# Substitutions in a minibinder against the Fas-associated death domain protein

The target was Fas (tnfrsf6)-associated via death domain, from Acanthomorphata; the sequence used may cover only part of the protein.

Target sequence: MSADPFKQKLLQVSNQLTESQLKDLTFLCGFIGKARLEKITQGYELFEVLIERKKIQHDDAVFLSDLLTQVGRSDLSDLFTTGNLGPTGGPNDPRDAEGVNINLAAEVIAEHLGRNWRKLARKLGLSEVKIKNIERRGQQMDLEEVAMEVVREWRSTRRGEAKAEHLLVALRACEMNLTAEKVEERLREASEQ

Starting binder, 63 residues: PPFNFEADDEETLAHKYRLAWRAFRAAPDRGASRELRRYYREIARALSRELLRKKRERRRRQQ

The predicted pose of the binder on its target:
């Protein structure tokens, strides 16, 4: 048999993926290009492209490990860690309607918040230490990216208790009523009512 | 855009939207990975626009 333990491990993972999970993995690898992705029917075909593109190799498969965690296969993700049990897939990203609402609100906020992001961050309860960290990283970001970091940090501190309504309350407390109205419009538009 | 989402139903669009956002949050914001983060953000925007378009269309048909 093959003497390549890394490729044997990739084949093992490929054989344990469901069709749905493979579709999710190929979707997350959309940067590969449509022509290549259309030809992929098995996991190992995707993994060989990832090797070609130098996204993974025998001593560095973190990219694949992260993807496997994102599609709900932390058990397979663990095959590429050398006994480390790092936290993966936090409970901050559940599949639910509220998570969708928060993401939609975040898009509107990123598009409209502008330079006043610190005011919102404070009303969301972010500490001054966290705000300074975002500011430092933000020197390499545009304002939309900074706004996304504010929402991301806030959501992390709420650990699954985050609701889009909390964003609306904070926006209004900042007197950012036009942005709050745009968020409400987006959420109403998404509602099945 | 690298994908055409027009054929996806609302459930599939919502699923992909959550995946794209999850990937965006997990992606490193260093060096070459910045392009990957932009890719995920752009695809998430395209997905949300298509999802909302399908919801509006369905709502009109039900009225």
């Amino acid at each position: 048999m093959s003497a390549d333990p890394f490729k044997q491990k990739l084949l093992q993972v490929s054989n344990q993926l469901t069709e749905s999970q493979l579709k999710d993995l190929t979707f997350l690898c959309g940067f590969i290009g449509k022509a290549r992705l259309e030809k992929i029917t098995q996991g190992y075909e995707l993994f060989e492209v990832l090797i070609e593109r130098k996204k993974i190799q025998h001593d560095d498969a973190v990219f694949l490990s992260d993807l496997l965690t994102q599609v709900g296969r932390s058990d397979l993700s663990d095959l590429f860690t050398t006994g480390n049990l790092g936290p993966t897939g936090g409970p901050n990203d559940p599949r639910d309607a509220e998570g969708v609402n928060i993401n939609l609100a975040a898009e509107v906020i990123a598009e409209h918040l502008g330079r006043n992001w610190r005011k919102l961050a404070r009303k969301l309860g972010l500490s001054e230490v966290k705000i300074k960290n975002i500011e430092r990283r933000g020197q390499q970001m545009d304002l939309e990216e900074v706004a996304m970091e504010v929402v991301r940090e806030w959501r992390s501190t709420r650990r699954g208790e985050a609701k889009a309504e909390h964003l609306l309350v904070a926006l209004r407390a900042c007197e950012m009523n036009l942005t709050a109205e745009k968020v409400e419009e987006r959420l109403r538009e998404a509602s099945e009512q | 855009p690298p994908f055409n989402f027009e054929a996806d139903d609302e459930e599939t669009l919502a699923h992909k939207y959550r995946l794209a956002w999850r990937a965006f949050r997990a992606a490193p914001d260093r060096g070459a990975s910045r392009e990957l983060r932009r890719y995920y953000r752009e695809i998430a925007r395209a997905l949300s626009r298509e999802l909302l378009r399908k919801k509006r269309e369905r709502r009109r048909r039900q009225q």

The binder's two helices lay against a largely helical site. On one side, binder K16, L19, I43 and L47 gathered around target F27. On the other, binder Y17 and W21 met target N103 and E107, while the end of the second helix reached target E189 and A190. All structures and binding effects described here were computed, not measured in a laboratory.

Each candidate was made from, and compared with, the current lead, meaning the best design up to that point.

## R56->K

Binder R56, late in the second helix, formed a salt bridge with target E189. Substituting lysine left predicted binding about the same. Lysine kept the bridge, suggesting that either positive side chain could serve here. The starting design remained the current lead.

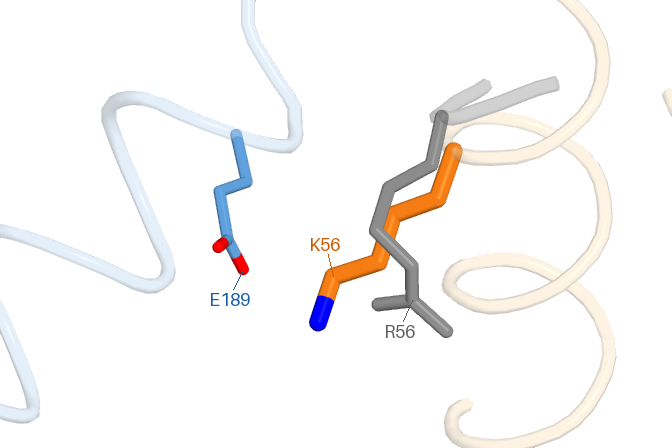
R56->K beside target E189, with the old side chain in gray, the new one in orange and the target in blue. Only one of the repeated predictions is pictured each time, with dashes for its possible hydrogen bonds; a bond that most other predictions lack is treated as absent in the text.

## P28->L

Binder P28, in the first helix, had no consistent contact with the target. Its replacement by leucine was favored by the calculation. Leucine rested against target M141, and nearby binder D29 gained a salt bridge with target R152. The added nonpolar contact probably helped, as may the removal of proline, which cannot donate a helical backbone hydrogen bond. This candidate became the current lead.

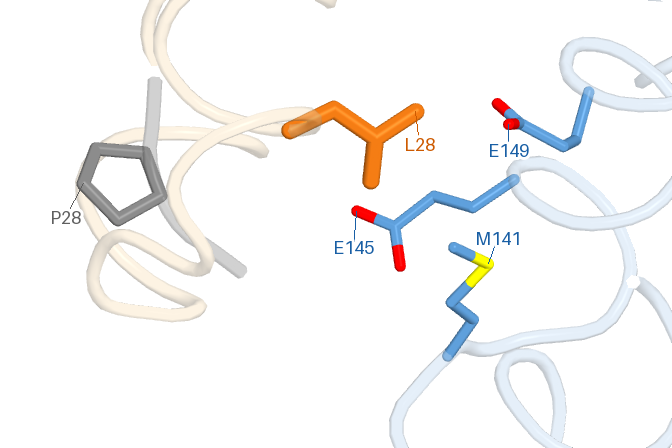
P28->L with target M141, E145 and E149, the old binder superimposed on the new pose.

## R18->S and D29->R

In the first helix, binder R18 touched target V100, while binder D29 paired with target R152 but lay near the negative target E149. Together, R18->S and D29->R were predicted to improve binding.

Serine hydrogen-bonded to the backbone of target P94, and the new arginine lay against target R152 despite their like charges. Relief of repulsion from target E149 may have contributed, but neither substitution was tested alone. Both were carried forward.

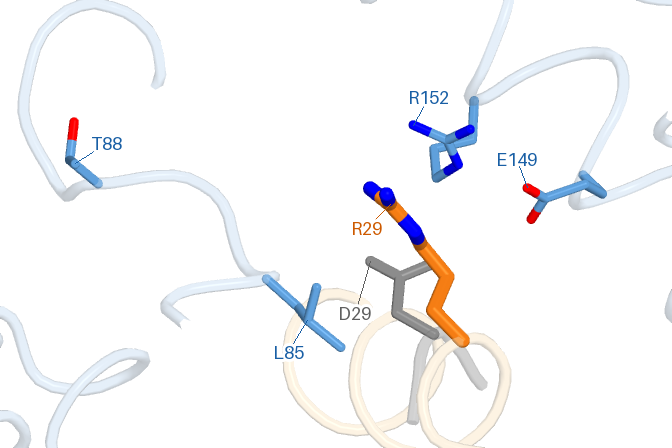
D29->R among target L85, T88, E149 and R152.

## R30->E and I43->T

Binder R30, in the first helix, formed a salt bridge with target D66 and contacted target V62, G83 and L85. Binder I43, in the second, touched target F27. Introducing glutamate and threonine, respectively, was computed to be roughly neutral.

Glutamate still touched target V62 but faced the like charge of target D66, and threonine stayed against target F27. New contacts from binder P2 and F3 around target F27 and G30 may have offset the losses. The current lead was retained.

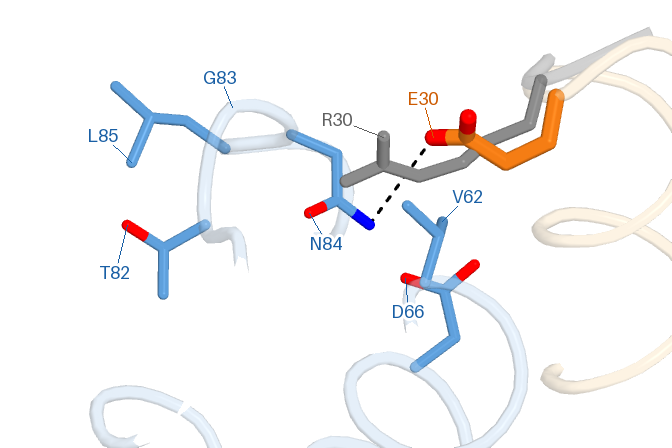
R30->E with target V62, D66, T82, G83, N84 and L85.

## K55->E

Binder K55, late in the second helix, leaned on target A190. Reversing its charge was neither favored nor disfavored by the calculation. Glutamate only grazed that alanine, which suggested that the lysine's contact contributed little. The substitution was not kept.

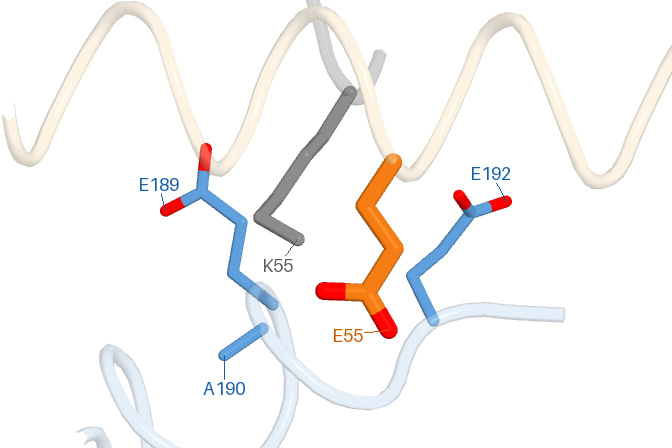
K55->E near target E189, A190 and E192.

## K16->Y, Y17->N and Y40->V

In the first helix, binder K16 touched target F27, and binder Y17 lay against target V100, N103 and L104, hydrogen-bonding to the target backbone and to target E107. Binder Y40, in the second helix, contacted target L28 and bonded to its backbone. The three substitutions together were predicted to impair binding severely.

The binder could not be placed reliably, so its new contacts were unknown. Losing two tyrosines that combined broad rings with hydrogen bonding was a plausible cause, although the added bulk at binder position 16 could also have mattered. The current lead stood.

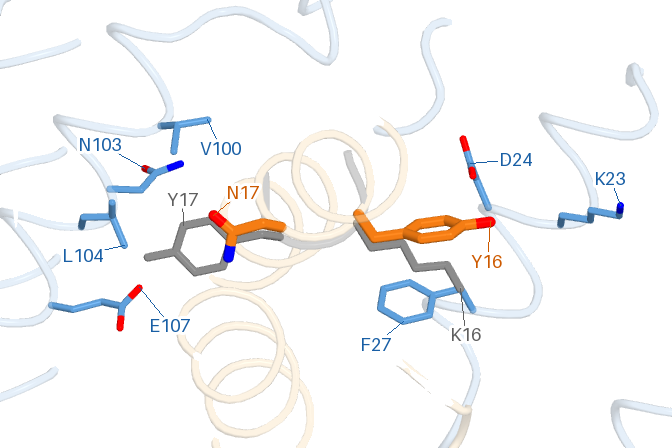
Y17->N and K16->Y with target K23, D24, F27, V100, N103, L104 and E107.

## R29->E, L36->T and R41->K

Binder R29 lay against target R152. In the second helix, binder L36 touched target F63, and binder R41 formed salt bridges with target D142, E144 and E145. The candidate carrying all three substitutions was disfavored by the calculation.

Glutamate gained a salt bridge with target R152, but threonine made no lasting contact, and lysine paired only with target E144. The lost nonpolar contact and narrower reach across the acidic patch may have outweighed the new bridge. None of the three was kept.

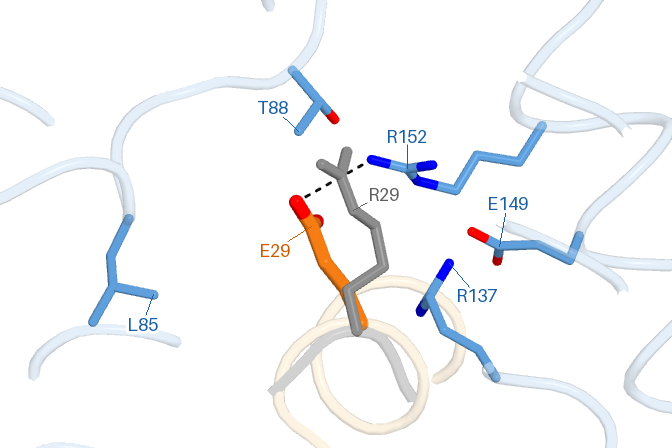
R29->E with target L85, T88, R137, E149 and R152.

## I43->L

Binder I43 belonged to the cluster around target F27. Exchanging it for its isomer leucine was computed to be strongly favorable.

Leucine touched the same ring, so the contacts alone did not explain the size of the effect. It branches farther from the backbone than isoleucine or threonine and generally suits a helix better, and it may also have fitted the ring more closely. This candidate became the current lead.

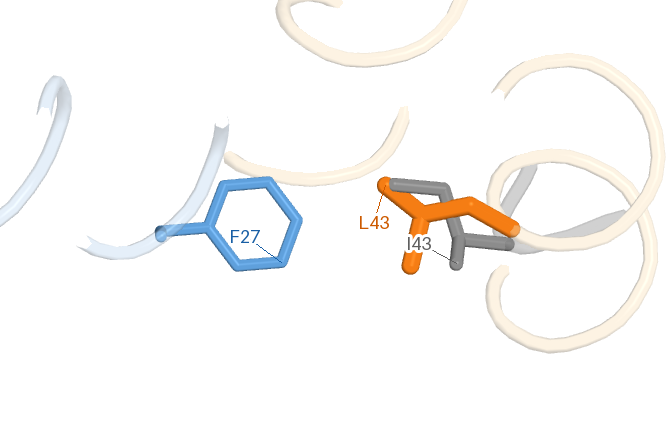
I43->L beside target F27.

## H15->N and K55->L

Binder H15, in the first helix, touched and hydrogen-bonded to target D24, while binder K55 bonded to the backbone of target A190. The calculation strongly disfavored the combination of H15->N and K55->L.

The binder shifted, leaving asparagine in only glancing contact with target N84 and leucine without a regular partner. Binder F5 and K16 also lost hold of target F27. Since K55->E had been tolerated, losing the histidine seemed the likelier cause, though this was not isolated. The current lead was unchanged.

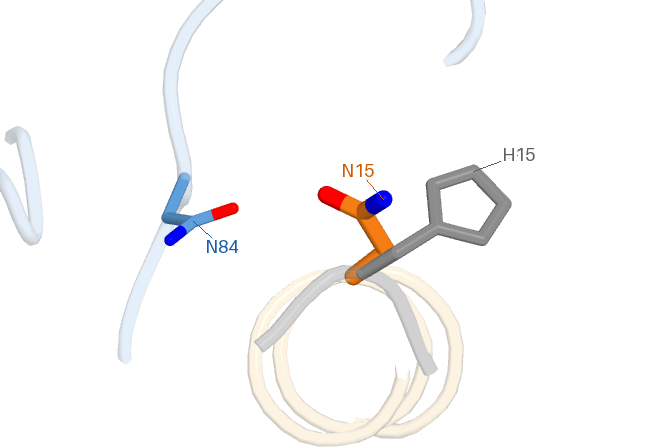
H15->N near target N84, the old binder superimposed on the new pose.

## R22->M

Binder R22, in the first helix, hydrogen-bonded to target Q70 and lay against target Q70 and P94. Methionine made little difference to predicted binding. It touched both residues without the hydrogen bonds, suggesting that a long side chain was enough here. Arginine was retained.

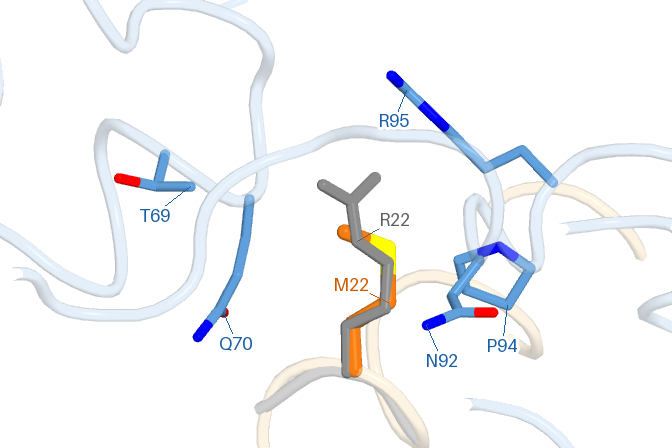
R22->M with target T69, Q70, N92, P94 and R95.

## K16->S and L52->E

Binder K16 touched target F27, and binder L52, in the second helix, nestled among target R186, E189 and A190. Substituting serine and glutamate, respectively, was computed to be unfavorable.

Serine still reached target F27, but glutamate had no stable contact, and binder Y17 lost contacts with target V100 and N103. A negative charge may have been poorly suited to the neighborhood of target E189, or serine may have covered the aromatic ring less well. Both substitutions were dropped.

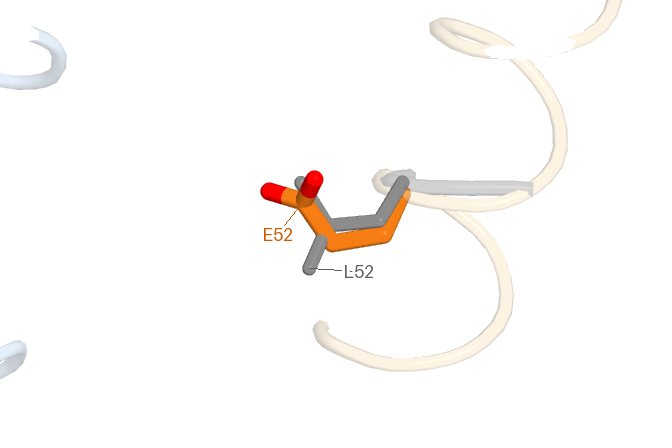
L52->E, the old binder superimposed on the new pose, with no target residue near enough to draw.

## S48->N and L52->N

In the second helix, binder S48 hydrogen-bonded to target E107, one turn from the contact of binder L52 with target R186, E189 and A190. With asparagine at both positions, predicted binding was essentially unchanged.

The binder moved, and its N48 bonded to target E111 while its N52 found no lasting partner. The leucine's contacts therefore appeared dispensable in this setting, perhaps because the new arrangement compensated. The current lead stayed in place.

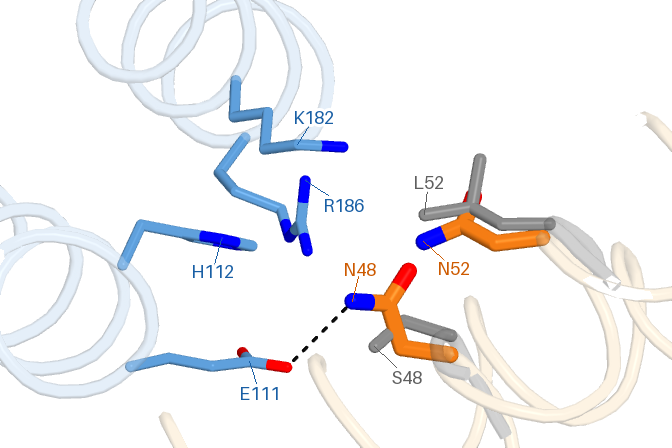
L52->N and S48->N with target E111, H112, K182 and R186, the old binder superimposed on the new pose.

## L36->F

Binder L36 rested against target F63. Phenylalanine at this position was predicted to impair binding greatly.

The ring touched target F31, K55 and F63, so broader contact did not mean a better fit. The contacts gave no clear explanation, although a large, rigid ring may have been awkward in a space that accommodated leucine. The substitution was not carried forward.

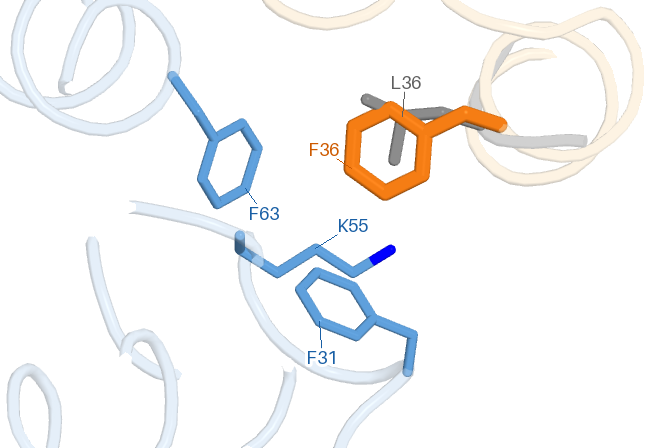
L36->F among target F31, K55 and F63.

## Y39->G

Binder Y39, in the second helix, covered target G30 and F31 and hydrogen-bonded to the latter's backbone. Reducing it to glycine was disfavored by the calculation.

Those contacts disappeared, and binder F5, L19 and L47 lost contact with target F27. The tyrosine probably supported the neighboring cluster, and glycine's flexibility may also have loosened the helix. The current lead kept its tyrosine.

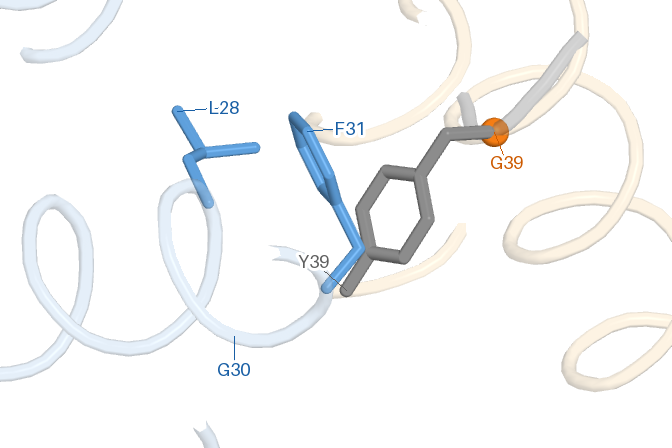
Y39->G beside target L28, G30 and F31.

## R30->N and R59->H

Binder R30 paired with target D66 and touched target V62 and L85. Binder R59, near the end of the second helix, hydrogen-bonded to the backbone of target E189 and S191. R30->N and R59->H together were computed to be unfavorable.

Asparagine kept only a hydrogen bond to target D66, while histidine lay along target S191, E192 and Q193 and bonded to the backbone there. The lost salt bridge was an incomplete explanation, because the earlier candidate with R30->E had tolerated that loss. The cause remained unresolved, and both arginines stayed.

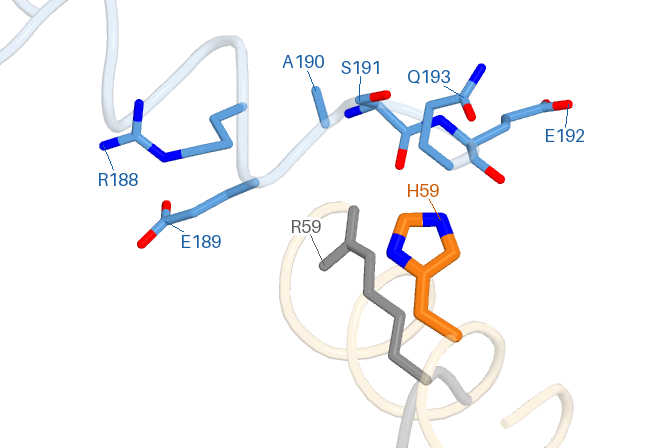
R59->H with target R188, E189, A190, S191, E192 and Q193.

## R25->E, A26->I and L28->M

All three positions lay in the first helix. Binder R25 hydrogen-bonded to target N103 and touched target R152, close to the like charge of target R155. Binder A26 touched target D66, and binder L28 met target M141 and E145. The combined substitutions were predicted to improve binding.

Glutamate remained against target R152, isoleucine reached target D66, Q70 and L85, and methionine lay on target E145 and M148. Binder W21 also gained a hydrogen bond to target N103. Reduced repulsion and fuller packing were plausible reasons, but no single substitution could be credited. All three were kept.

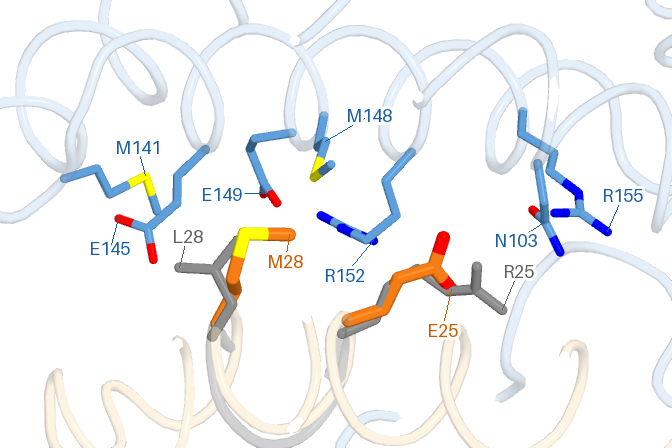
R25->E and L28->M with target N103, M141, E145, M148, E149, R152 and R155.

## The final design

This last candidate was the best overall, and the calculation favored it strongly over the start. Relative to that sequence, it carried R18->S, R25->E, A26->I, P28->M (by way of leucine), D29->R and I43->L.

Final binder: PPFNFEADDEETLAHKYSLAWRAFEIAMRRGASRELRRYYRELARALSRELLRKKRERRRRQQ

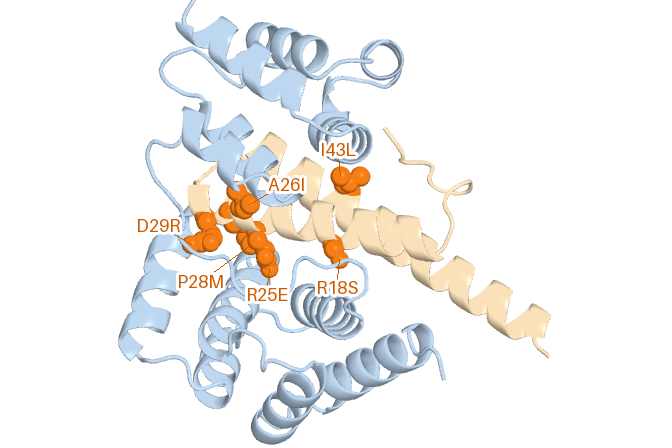
The final complex, with the target in pale blue, the binder in pale orange and side chains that differ from the start as orange spheres.

## What this target wants from a binder

The predictions favored a well-fitted nonpolar surface around target F27, F31 and F63, with leucine at binder positions 43 and 36 and tyrosine at 39. The favored designs also kept binder H15 against target D24, Y17 and W21 against target N103 and E107, Y40 against target L28, and R41 near the acidic patch at target D142. Support for these came from contacts or combined substitutions and was less direct.

Along the binder's first helix, the calculation preferred leucine to proline at position 28. It then favored serine at 18 with arginine at 29, and methionine at 28 with glutamate at 25 and isoleucine at 26. Binder positions 22, 55 and 56 were more permissive, accepting methionine, glutamate and lysine, respectively.

The predictions argued against phenylalanine at binder position 36, glycine at 39, and the combinations that removed binder H15 or both Y17 and Y40. An extra contact or salt bridge was not enough by itself to improve predicted binding; the shape of a side chain appeared to matter as well.